Designing a nanobody against desulfoferrodoxin

The target is desulfoferrodoxin from Clostridium: MNNDLSIYVSKNSGTAVLLLQGNGTDLTCGSEPMAKIVANTTDAAQEKHVPHITKNGNNIDVSVGSVEHPMTPEHFIEWIILVSGDRLEMAKLTPDMKPRAQFHNVTSGTVYAYCNLHSLWKADI

The starting nanobody, numbered sequentially along its chain, is: QVQLVESGGGLVQAGGSLRLSCAASGFLKNILALAWYRQAPGKEREWVAAIIIPFGEIRYADSVKGRFTISRDNAKNTVYLQMNSLKPEDTAVYYCNVEVEIENGDDIKYWGQGTQVTVSA

A model of the two together, with the target as the first chain:
């Protein structure tokens, strides 16, 4: 089962896109090539960034991370995405929220979280 | 040790303008974000504006969009807040905030002592 999430980001603007289909090597933002970001590769506190997943019946509760990440306008978790088989589900977050999400009717998959300063992180269910 | 010093506050009539400055002394390395916060009497400190360094993204609180402009001068190690069309509800102590990355991937925030802005009707 392929639970990959292809996110490309503009280095200069932080513009992010999810590549739904195709090859992202030709993506640009203005004149700048966009770069695919790779989960779990940033040198930052893993306990604050790797999604912490708890099973709750047929649902999952996600917090980012096992130690709660900051949620300030300049430093926060922007979104949490579940990829599970043929399904993708996004919790878009704002700084006035907790870095948490609940996803329903999920038994397997990969959860991704994006920090505006420390990039992409993932954990398998 | 890094110290942040705000200046430019004062008393101004509604509709007026002020420009706040925040100068950093000491060594600043690996800056992640530059921000302004404010605190009115009896209220919690609230965020006003930020520059997010990795991508240069600038964000504003809804209450100040179109009236306030955050900027920086890297050569002078200074961040600014231009405040136009001031309203009595903008009355607060304004704080400069700088977030830096330290060893081991942790972050630290430095705060200034604040500068008073008072907007009279």
């Amino acid at each position: 089962m392929n639970n990959d999430l292809s996110i490309y980001v503009s280095k200069n603007s932080g513009t992010a896109v999810l590549l739904l289909q195709g090859n992202g090597t030709d993506l640009t933002c203005g004149s700048e090539p966009m770069a695919k970001i790779v989960a779990n590769t940033t040198d930052a506190a893993q306990e604050k960034h790797v999604p912490h997943i708890t099973k709750n019946g047929n649902n999952i509760d996600v917090s980012v991370g096992s130690v709660e990440h900051p949620m300030t306008p300049e430093h926060f978790i922007e979104w949490i995405i579940l990829v599970s088989g043929d399904r993708l589900e996004m919790a878009k977050l704002t700084p006035d929220m907790k870095p948490r999400a609940q996803f329903h009717n999920v038994t397997s998959g990969t959860v991704y979280a994006y920090c505006n300063l420390h990039s992409l992180w993932k954990a398998d269910i | 040790q890094v110290q942040l010093v705000e200046s430019g506050g004062g008393l101004v009539q509604a509709g007026g303008s002020l420009r706040l400055s925040c100068a950093a002394s000491g060594f600043l390395k690996n800056i992640l974000a530059l921000a302004w916060y404010r605190q009115a009497p009896g209220k919690e400190r609230e965020w006003v504006a930020a520059i997010i360094i990795p991508f240069g993204e600038i964000r504003y609180a809804d209450s100040v969009k179109g009236r306030f402009t955050i900027s920086r001068d890297n050569a002078k190690n200074t961040v600014y807040l231009q405040m136009n069309s001031l309203k009595p509800e903008d009355t607060a102590v304004y704080y400069c905030n700088v977030e830096v990355e330290i060893e081991n991937g942790d972050d630290i925030k430095y705060w200034g002592q604040g500068t008073q802005v008072t907007v009279s009707a």

All structures here are computer models of the two proteins together, and the binding outcomes are predicted from them, not measured.

1. The binder's I52, in CDR2, rests against the target's E74. What does I52E do to the starting design? Predicted binding is much weaker, and the model cannot place the binder with confidence. Putting an acid where a hydrophobic side chain met another acid plausibly brings repulsion. The starting design remains the running best.

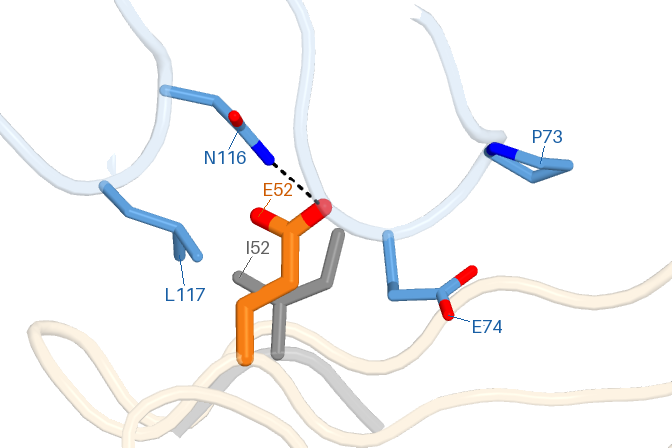
I52E near target P73, E74, N116 and L117, with the old side chain gray, the new one orange and target residues blue. Here and below, any dashes link polar atoms that lie close in one sampled model; the text goes by what most predictions agree on, which may be fewer bonds.

2. In CDR3, E99 lies close to the like-charged target E74, while touching and hydrogen bonding to target H75. How does E99I fare? It comes out behind in the prediction, with no reliable placement. Isoleucine removes the charge but cannot form the hydrogen bond, which may matter more.

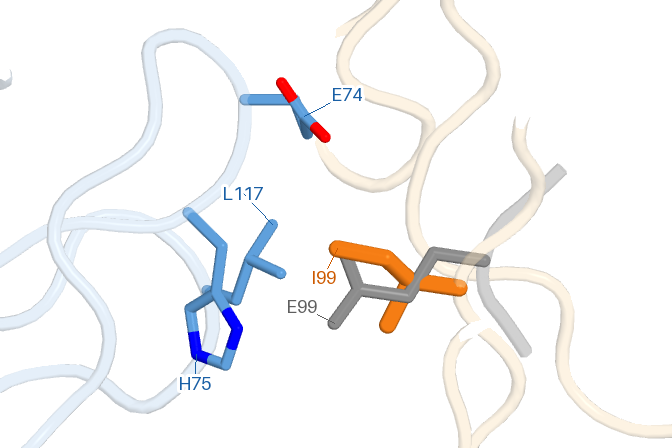
E99I with target E74, H75 and L117.

3. L32 in CDR1 sits against L117 in a target loop. What follows from L32F? Predicted binding is far weaker, and no dependable complex emerges. Phenylalanine is also hydrophobic, but its larger, rigid ring may not fit the space that leucine fills.

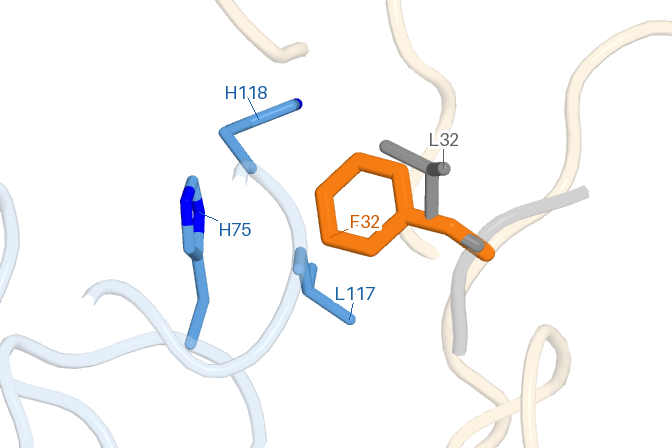
L32F beside target H75, L117 and H118.

4. Besides L32 on target L117, the binder has N97 grazing target E74 and G105 grazing target D43, A44 and A45, both from CDR3. What happens with L32I, N97Y and G105L together? The variant falls far behind in the prediction, and its position on the target is uncertain. Altered branching at 32 or added bulk in CDR3 could be responsible, but the step cannot separate them.

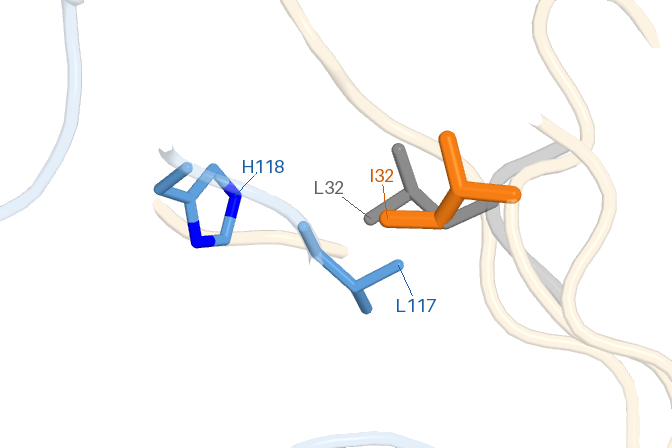
L32I with target L117 and H118.

5. R59 in CDR2 lies against the target's F76. How does R59Y compare? Predicted binding is much weaker, with no trustworthy arrangement of the pair. Although tyrosine could in principle pair with an aromatic neighbor, this site may need arginine's flexible reach or its positive charge.

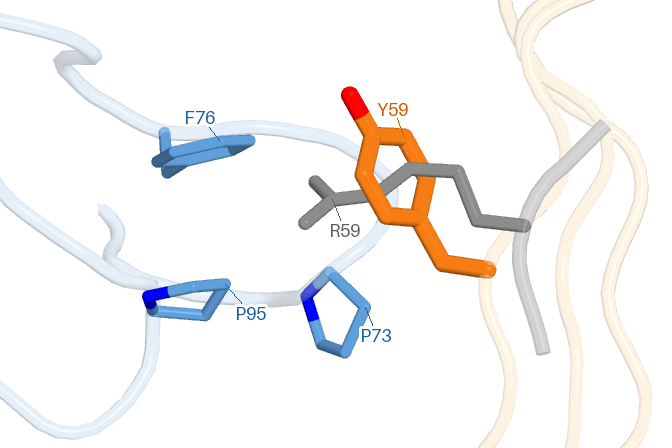
R59Y near target P73, F76 and P95.

6. E101 in CDR3 makes only glancing contact with target D43 and H118. What is the effect of E101Q? Predicted binding is stronger. Q101 hydrogen bonds to H118 and to the backbone of D43, while the binder's G105 gains a backbone hydrogen bond with target A45. The amide keeps glutamate's length, sheds a negative charge near an aspartate and can donate hydrogen bonds, which probably explains the gain. E101Q enters the running best.

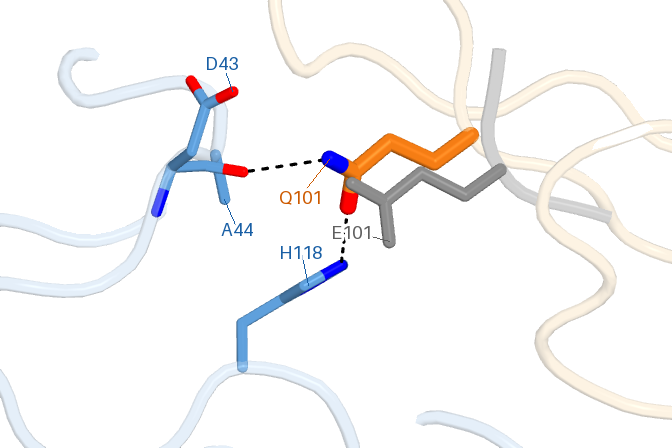
E101Q with target D43, A44 and H118.

7. D107 in CDR3 hydrogen bonds to target H75. Where does D107Y leave the design? It comes out behind the running best in the prediction. The tyrosine lies against target P70 and H75, but the hydrogen bond is gone. Ring contact seems a poor exchange for a small acidic group beside this histidine.

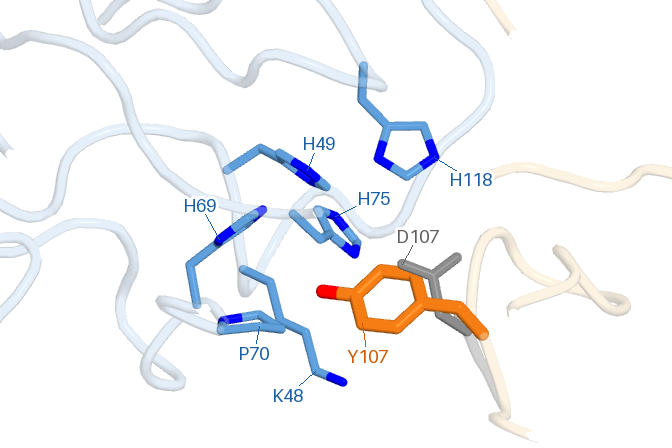
D107Y among target K48, H49, H69, P70, H75 and H118.

8. The running best now carries Q101, and its I52 still touches target E74. What does I52E do here? Predicted binding is far weaker, again without a confidently placed binder. The mutation in CDR3 evidently does not make room for another acid in CDR2.

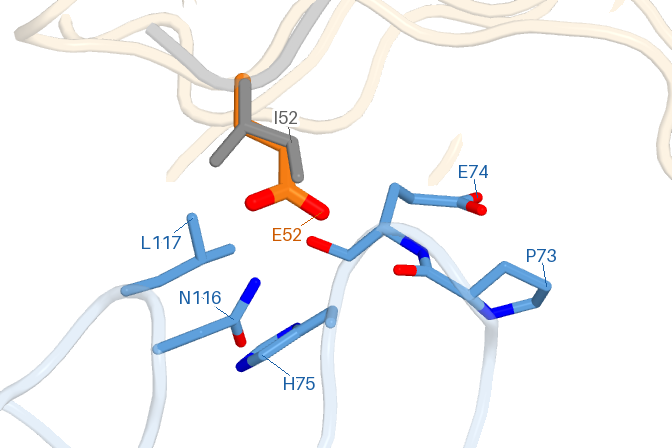
I52E laid onto the earlier design's pose, with target P73, E74, H75, N116 and L117.

9. F55 in CDR2 spreads across the target's V9, K11, S13 and G14. How does F55I perform? Predicted binding is weaker. I55 touches G14 and forms a backbone hydrogen bond with it, but loses the rest of the patch. A broad, flat ring likely covers this stretch of strand and loop better than a short, branched side chain.

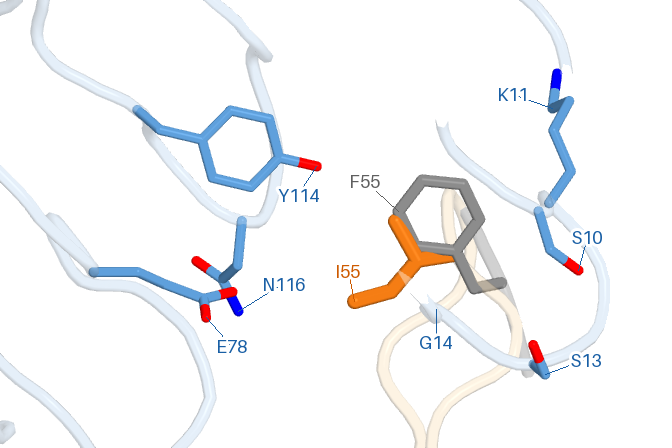
F55I near target S10, K11, S13 and G14.

10. The binder's E99 still hydrogen bonds to target H75, close to target E74. What comes of E99S? It lands far behind in the prediction, and the model finds no convincing complex. Serine is polar but may be too short to reach H75. As with isoleucine, removing the charge near E74 is not enough.

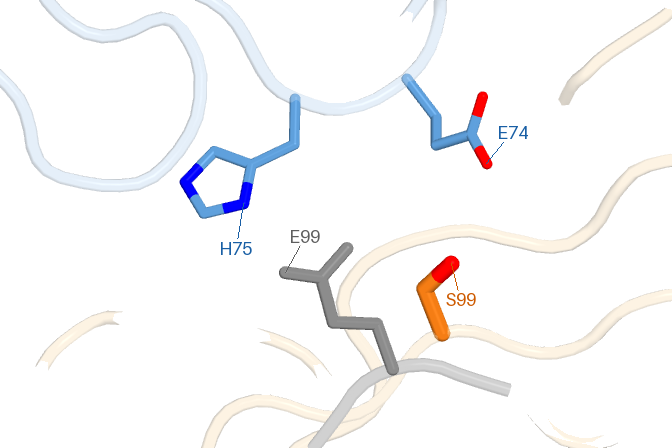
E99S with target E74 and H75.

11. In CDR2, F55 covers target V9, K11, S13 and G14, while E57 has no lasting contact with the target. What do F55Y and E57R do together? The pair comes out ahead in the prediction. Y55 keeps the ring's contacts and adds target S10, and R57 forms a salt bridge with target E78. Both are chemically plausible gains, though neither is tested alone. Both mutations join Q101 in the running best.

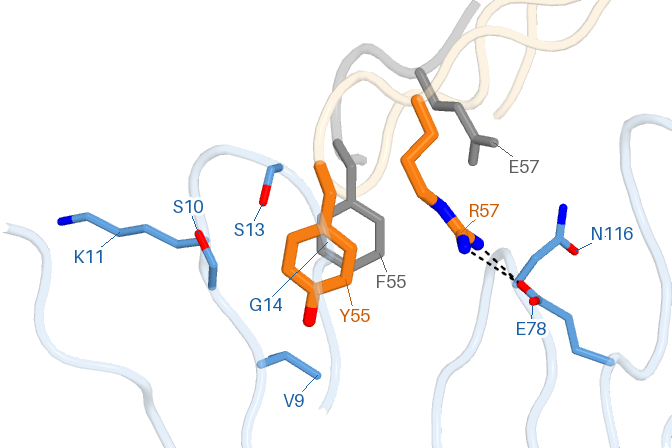
F55Y and E57R with target V9, S10, K11, S13, G14 and E78.

12. The binder's Y55 now lies over target V9, S10, K11, S13 and G14, and its G105 brushes target A44 and A45. What is the result of Y55S with G105A? Predicted binding is weaker. S55 makes backbone hydrogen bonds with S13 and G14 but gives up the ring's coverage, and A105 finds no steady partner. Elsewhere, the binder's D106 gains a salt bridge with target K48, while its E103 approaches the like-charged target D43. Losing the ring is a likely cost, consistent with step 9, but is not isolated here.

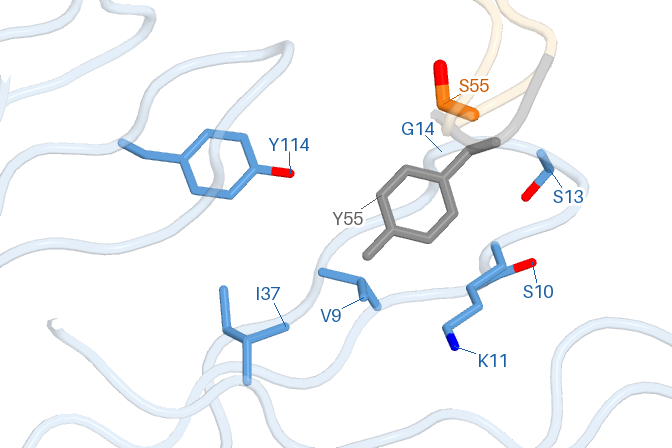
Y55S near target V9, S10, K11, S13 and G14.

13. L32 touches target L117, Y55 covers the target's V9 to G14 patch, and Q101 hydrogen bonds to the backbone of target D43. How do L32Q, Y55W and Q101L fare as a set? They come out behind in the prediction. Q32 hydrogen bonds to target H118, but W55 retains only K11 and G14 of its patch, and L101 merely skims D43 and H118. Poorer ring fit and the lost backbone bond could both contribute, as could the polar residue at 32.

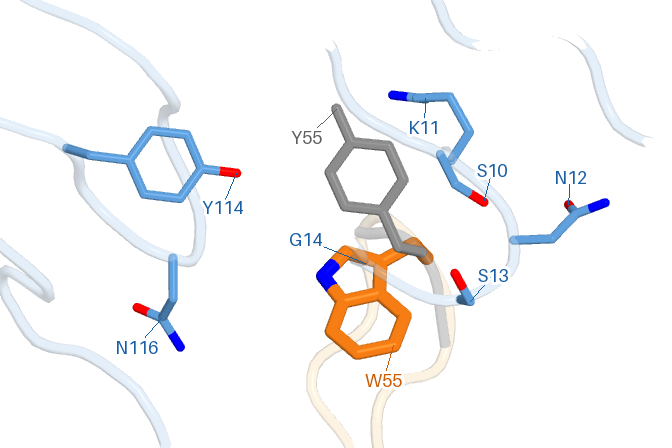
Y55W near target S10, K11, N12, S13 and G14.

14. In the running best, G105 lightly contacts target A44 and A45, and D107 now only brushes target H75 and H118. What about G105R with D107Y? Predicted binding is weaker. R105 leans on A44 and makes a backbone hydrogen bond with A45, Y107 meets target P70 and H75, and the binder's D106 pairs with target K48. However, Q101 loses its bond to target D43. Since D107Y also trails alone in step 7, the arginine need not be the cause.

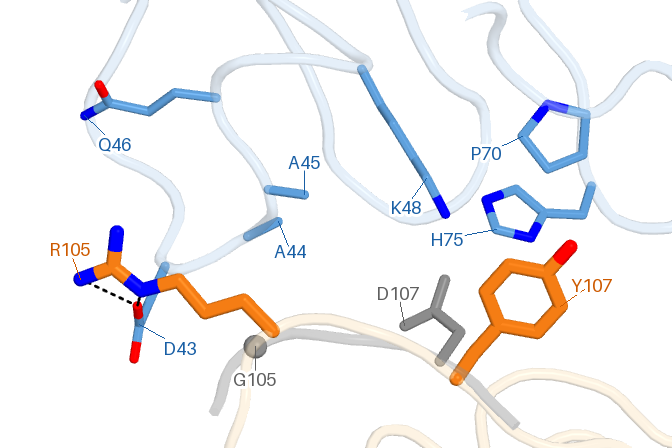
G105R and D107Y with target D43, A44, A45, K48, P70 and H75.

15. E99 continues to touch and hydrogen bond to target H75, near target E74. What does E99H give? The variant finishes behind in the prediction. H99 stays against H75 but makes no hydrogen bond. Every replacement tried here lowers predicted binding, suggesting that glutamate's reach and hydrogen bond outweigh its closeness to another acid.

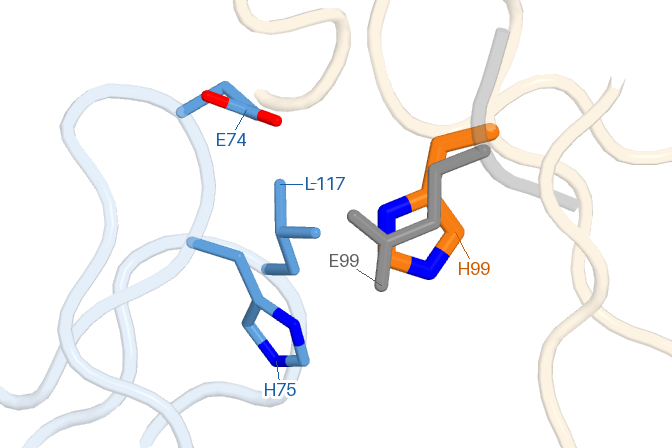
E99H beside target E74, H75 and L117.

16. The running best carries Y55, R57 and Q101, with I52 against target E74. What does I52E do in this setting? Predicted binding is much stronger. E52 hydrogen bonds to target N116 and nestles against N116 and L117, despite lying near target E78. The binder's L32 shifts from L117 to target H118, and Y55 trades packing on target S13 and G14 for backbone hydrogen bonds. Only F55Y and E57R distinguish this background from step 8. A reasonable inference is that E57 made the region too negative for another acid, whereas R57, paired with E78, offsets the charge. I52E is carried forward.

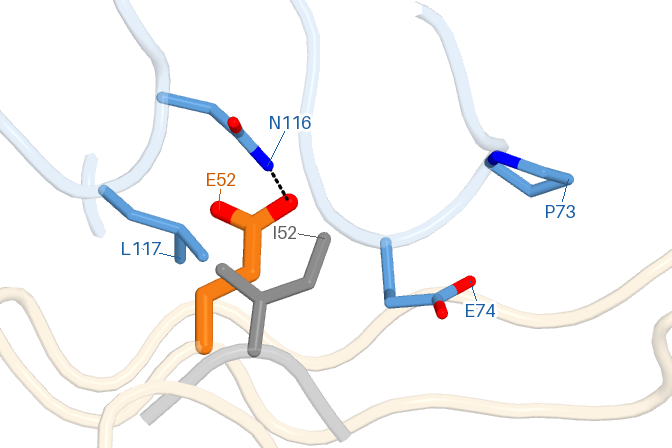
I52E with target P73, E74, N116 and L117.

17. In CDR2, I53 has no persistent target contact and P54 rests on target L117. How do I53D and P54L compare with the running best? Predicted binding is essentially unchanged. D53 also finds no partner, while L54 touches L117 and reaches target S119. Meanwhile, Y55 loses its packing and hydrogen bond with S119, and swaps its backbone bond to target G14 for packing. Gains and losses may cancel, and neither mutation is kept.

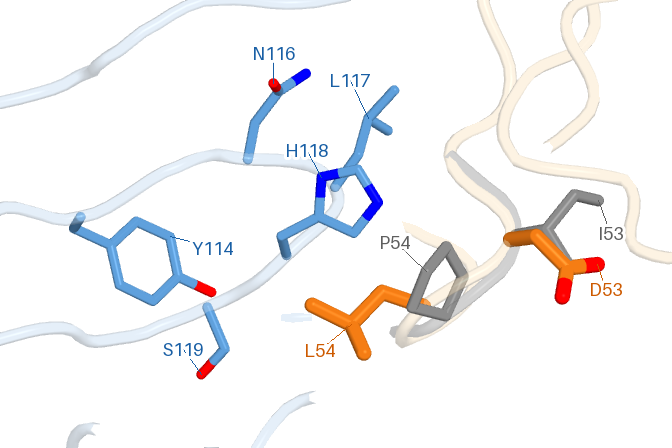
P54L and I53D near target Y114, N116, L117, H118 and S119.

18. A50 in CDR2 grazes target E74, P54 rests on target L117, and G105 brushes target A44 and A45. What do A50V, P54L and G105L do together? They come out ahead in the prediction. V50 presses against E74, L54 against target H118 and S119, and L105 against target D43, A44 and A45, while Y55 reaches target I37. The binder loses the contacts of A33 with E74, R59 with target F76 and D106 with target K48. Larger hydrophobic side chains probably fill gaps, but no single mutation can take the credit. All three are kept.

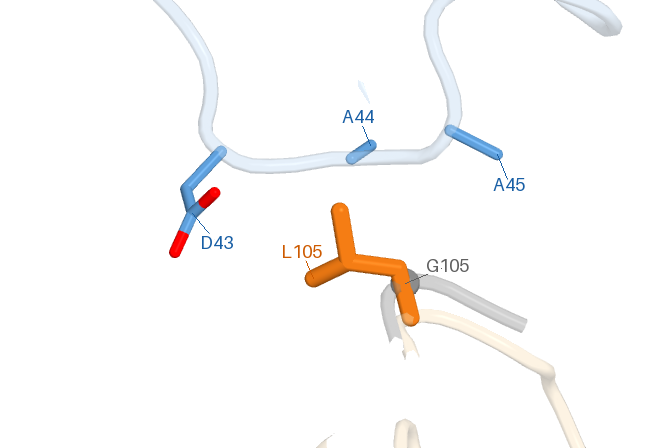
G105L with target D43, A44 and A45.

The design from step 18 is the best overall, with a confidently modeled interface and far stronger predicted binding than the start. It carries A50V, I52E, P54L, F55Y, E57R, E101Q and G105L: QVQLVESGGGLVQAGGSLRLSCAASGFLKNILALAWYRQAPGKEREWVAVIEILYGRIRYADSVKGRFTISRDNAKNTVYLQMNSLKPEDTAVYYCNVEVQIENLDDIKYWGQGTQVTVSA

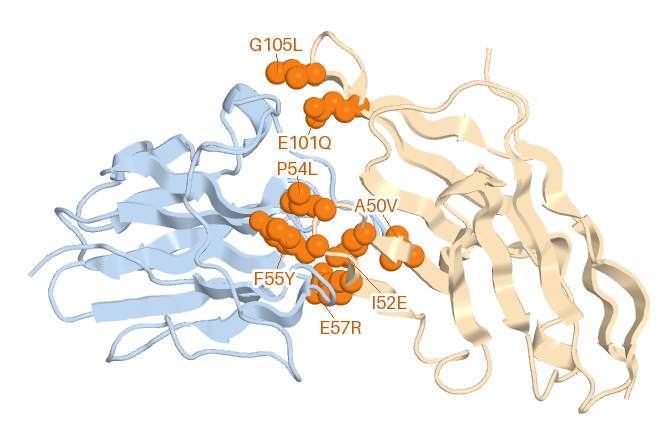
The whole final complex, with the target pale blue, the binder pale orange and side chains that differ from the start as orange spheres.

The predictions favor a binder that surrounds the target's P73 to H75 loop. Framework W47 rests on P73, R59 hydrogen bonds to its backbone, Y37 and K109 give E74 a hydrogen bond and a salt bridge, and E99 bonds to H75. Of these binder positions only 59 and 99 are varied, and both prefer their original long, charged side chains.

Along the target's N116 to S119 stretch, the models favor leucine at binder position 32 and glutamate at 52, the latter only once Y55 and R57 are present, with R57 bridging to target E78. Position 55 suits a phenylalanine or tyrosine ring over the target's V9 to G14 patch, and 101 suits a neutral amide that bonds to target D43 and H118. Hydrophobic V50, L54 and L105 are supported as a group.

The predictions argue against phenylalanine at 32, tyrosine at 59 or 107, isoleucine at 55, and giving up the hydrogen bond from 99. They also disfavor an acid at 52 in the original CDR2, so a charged mutation is best judged together with its neighbors.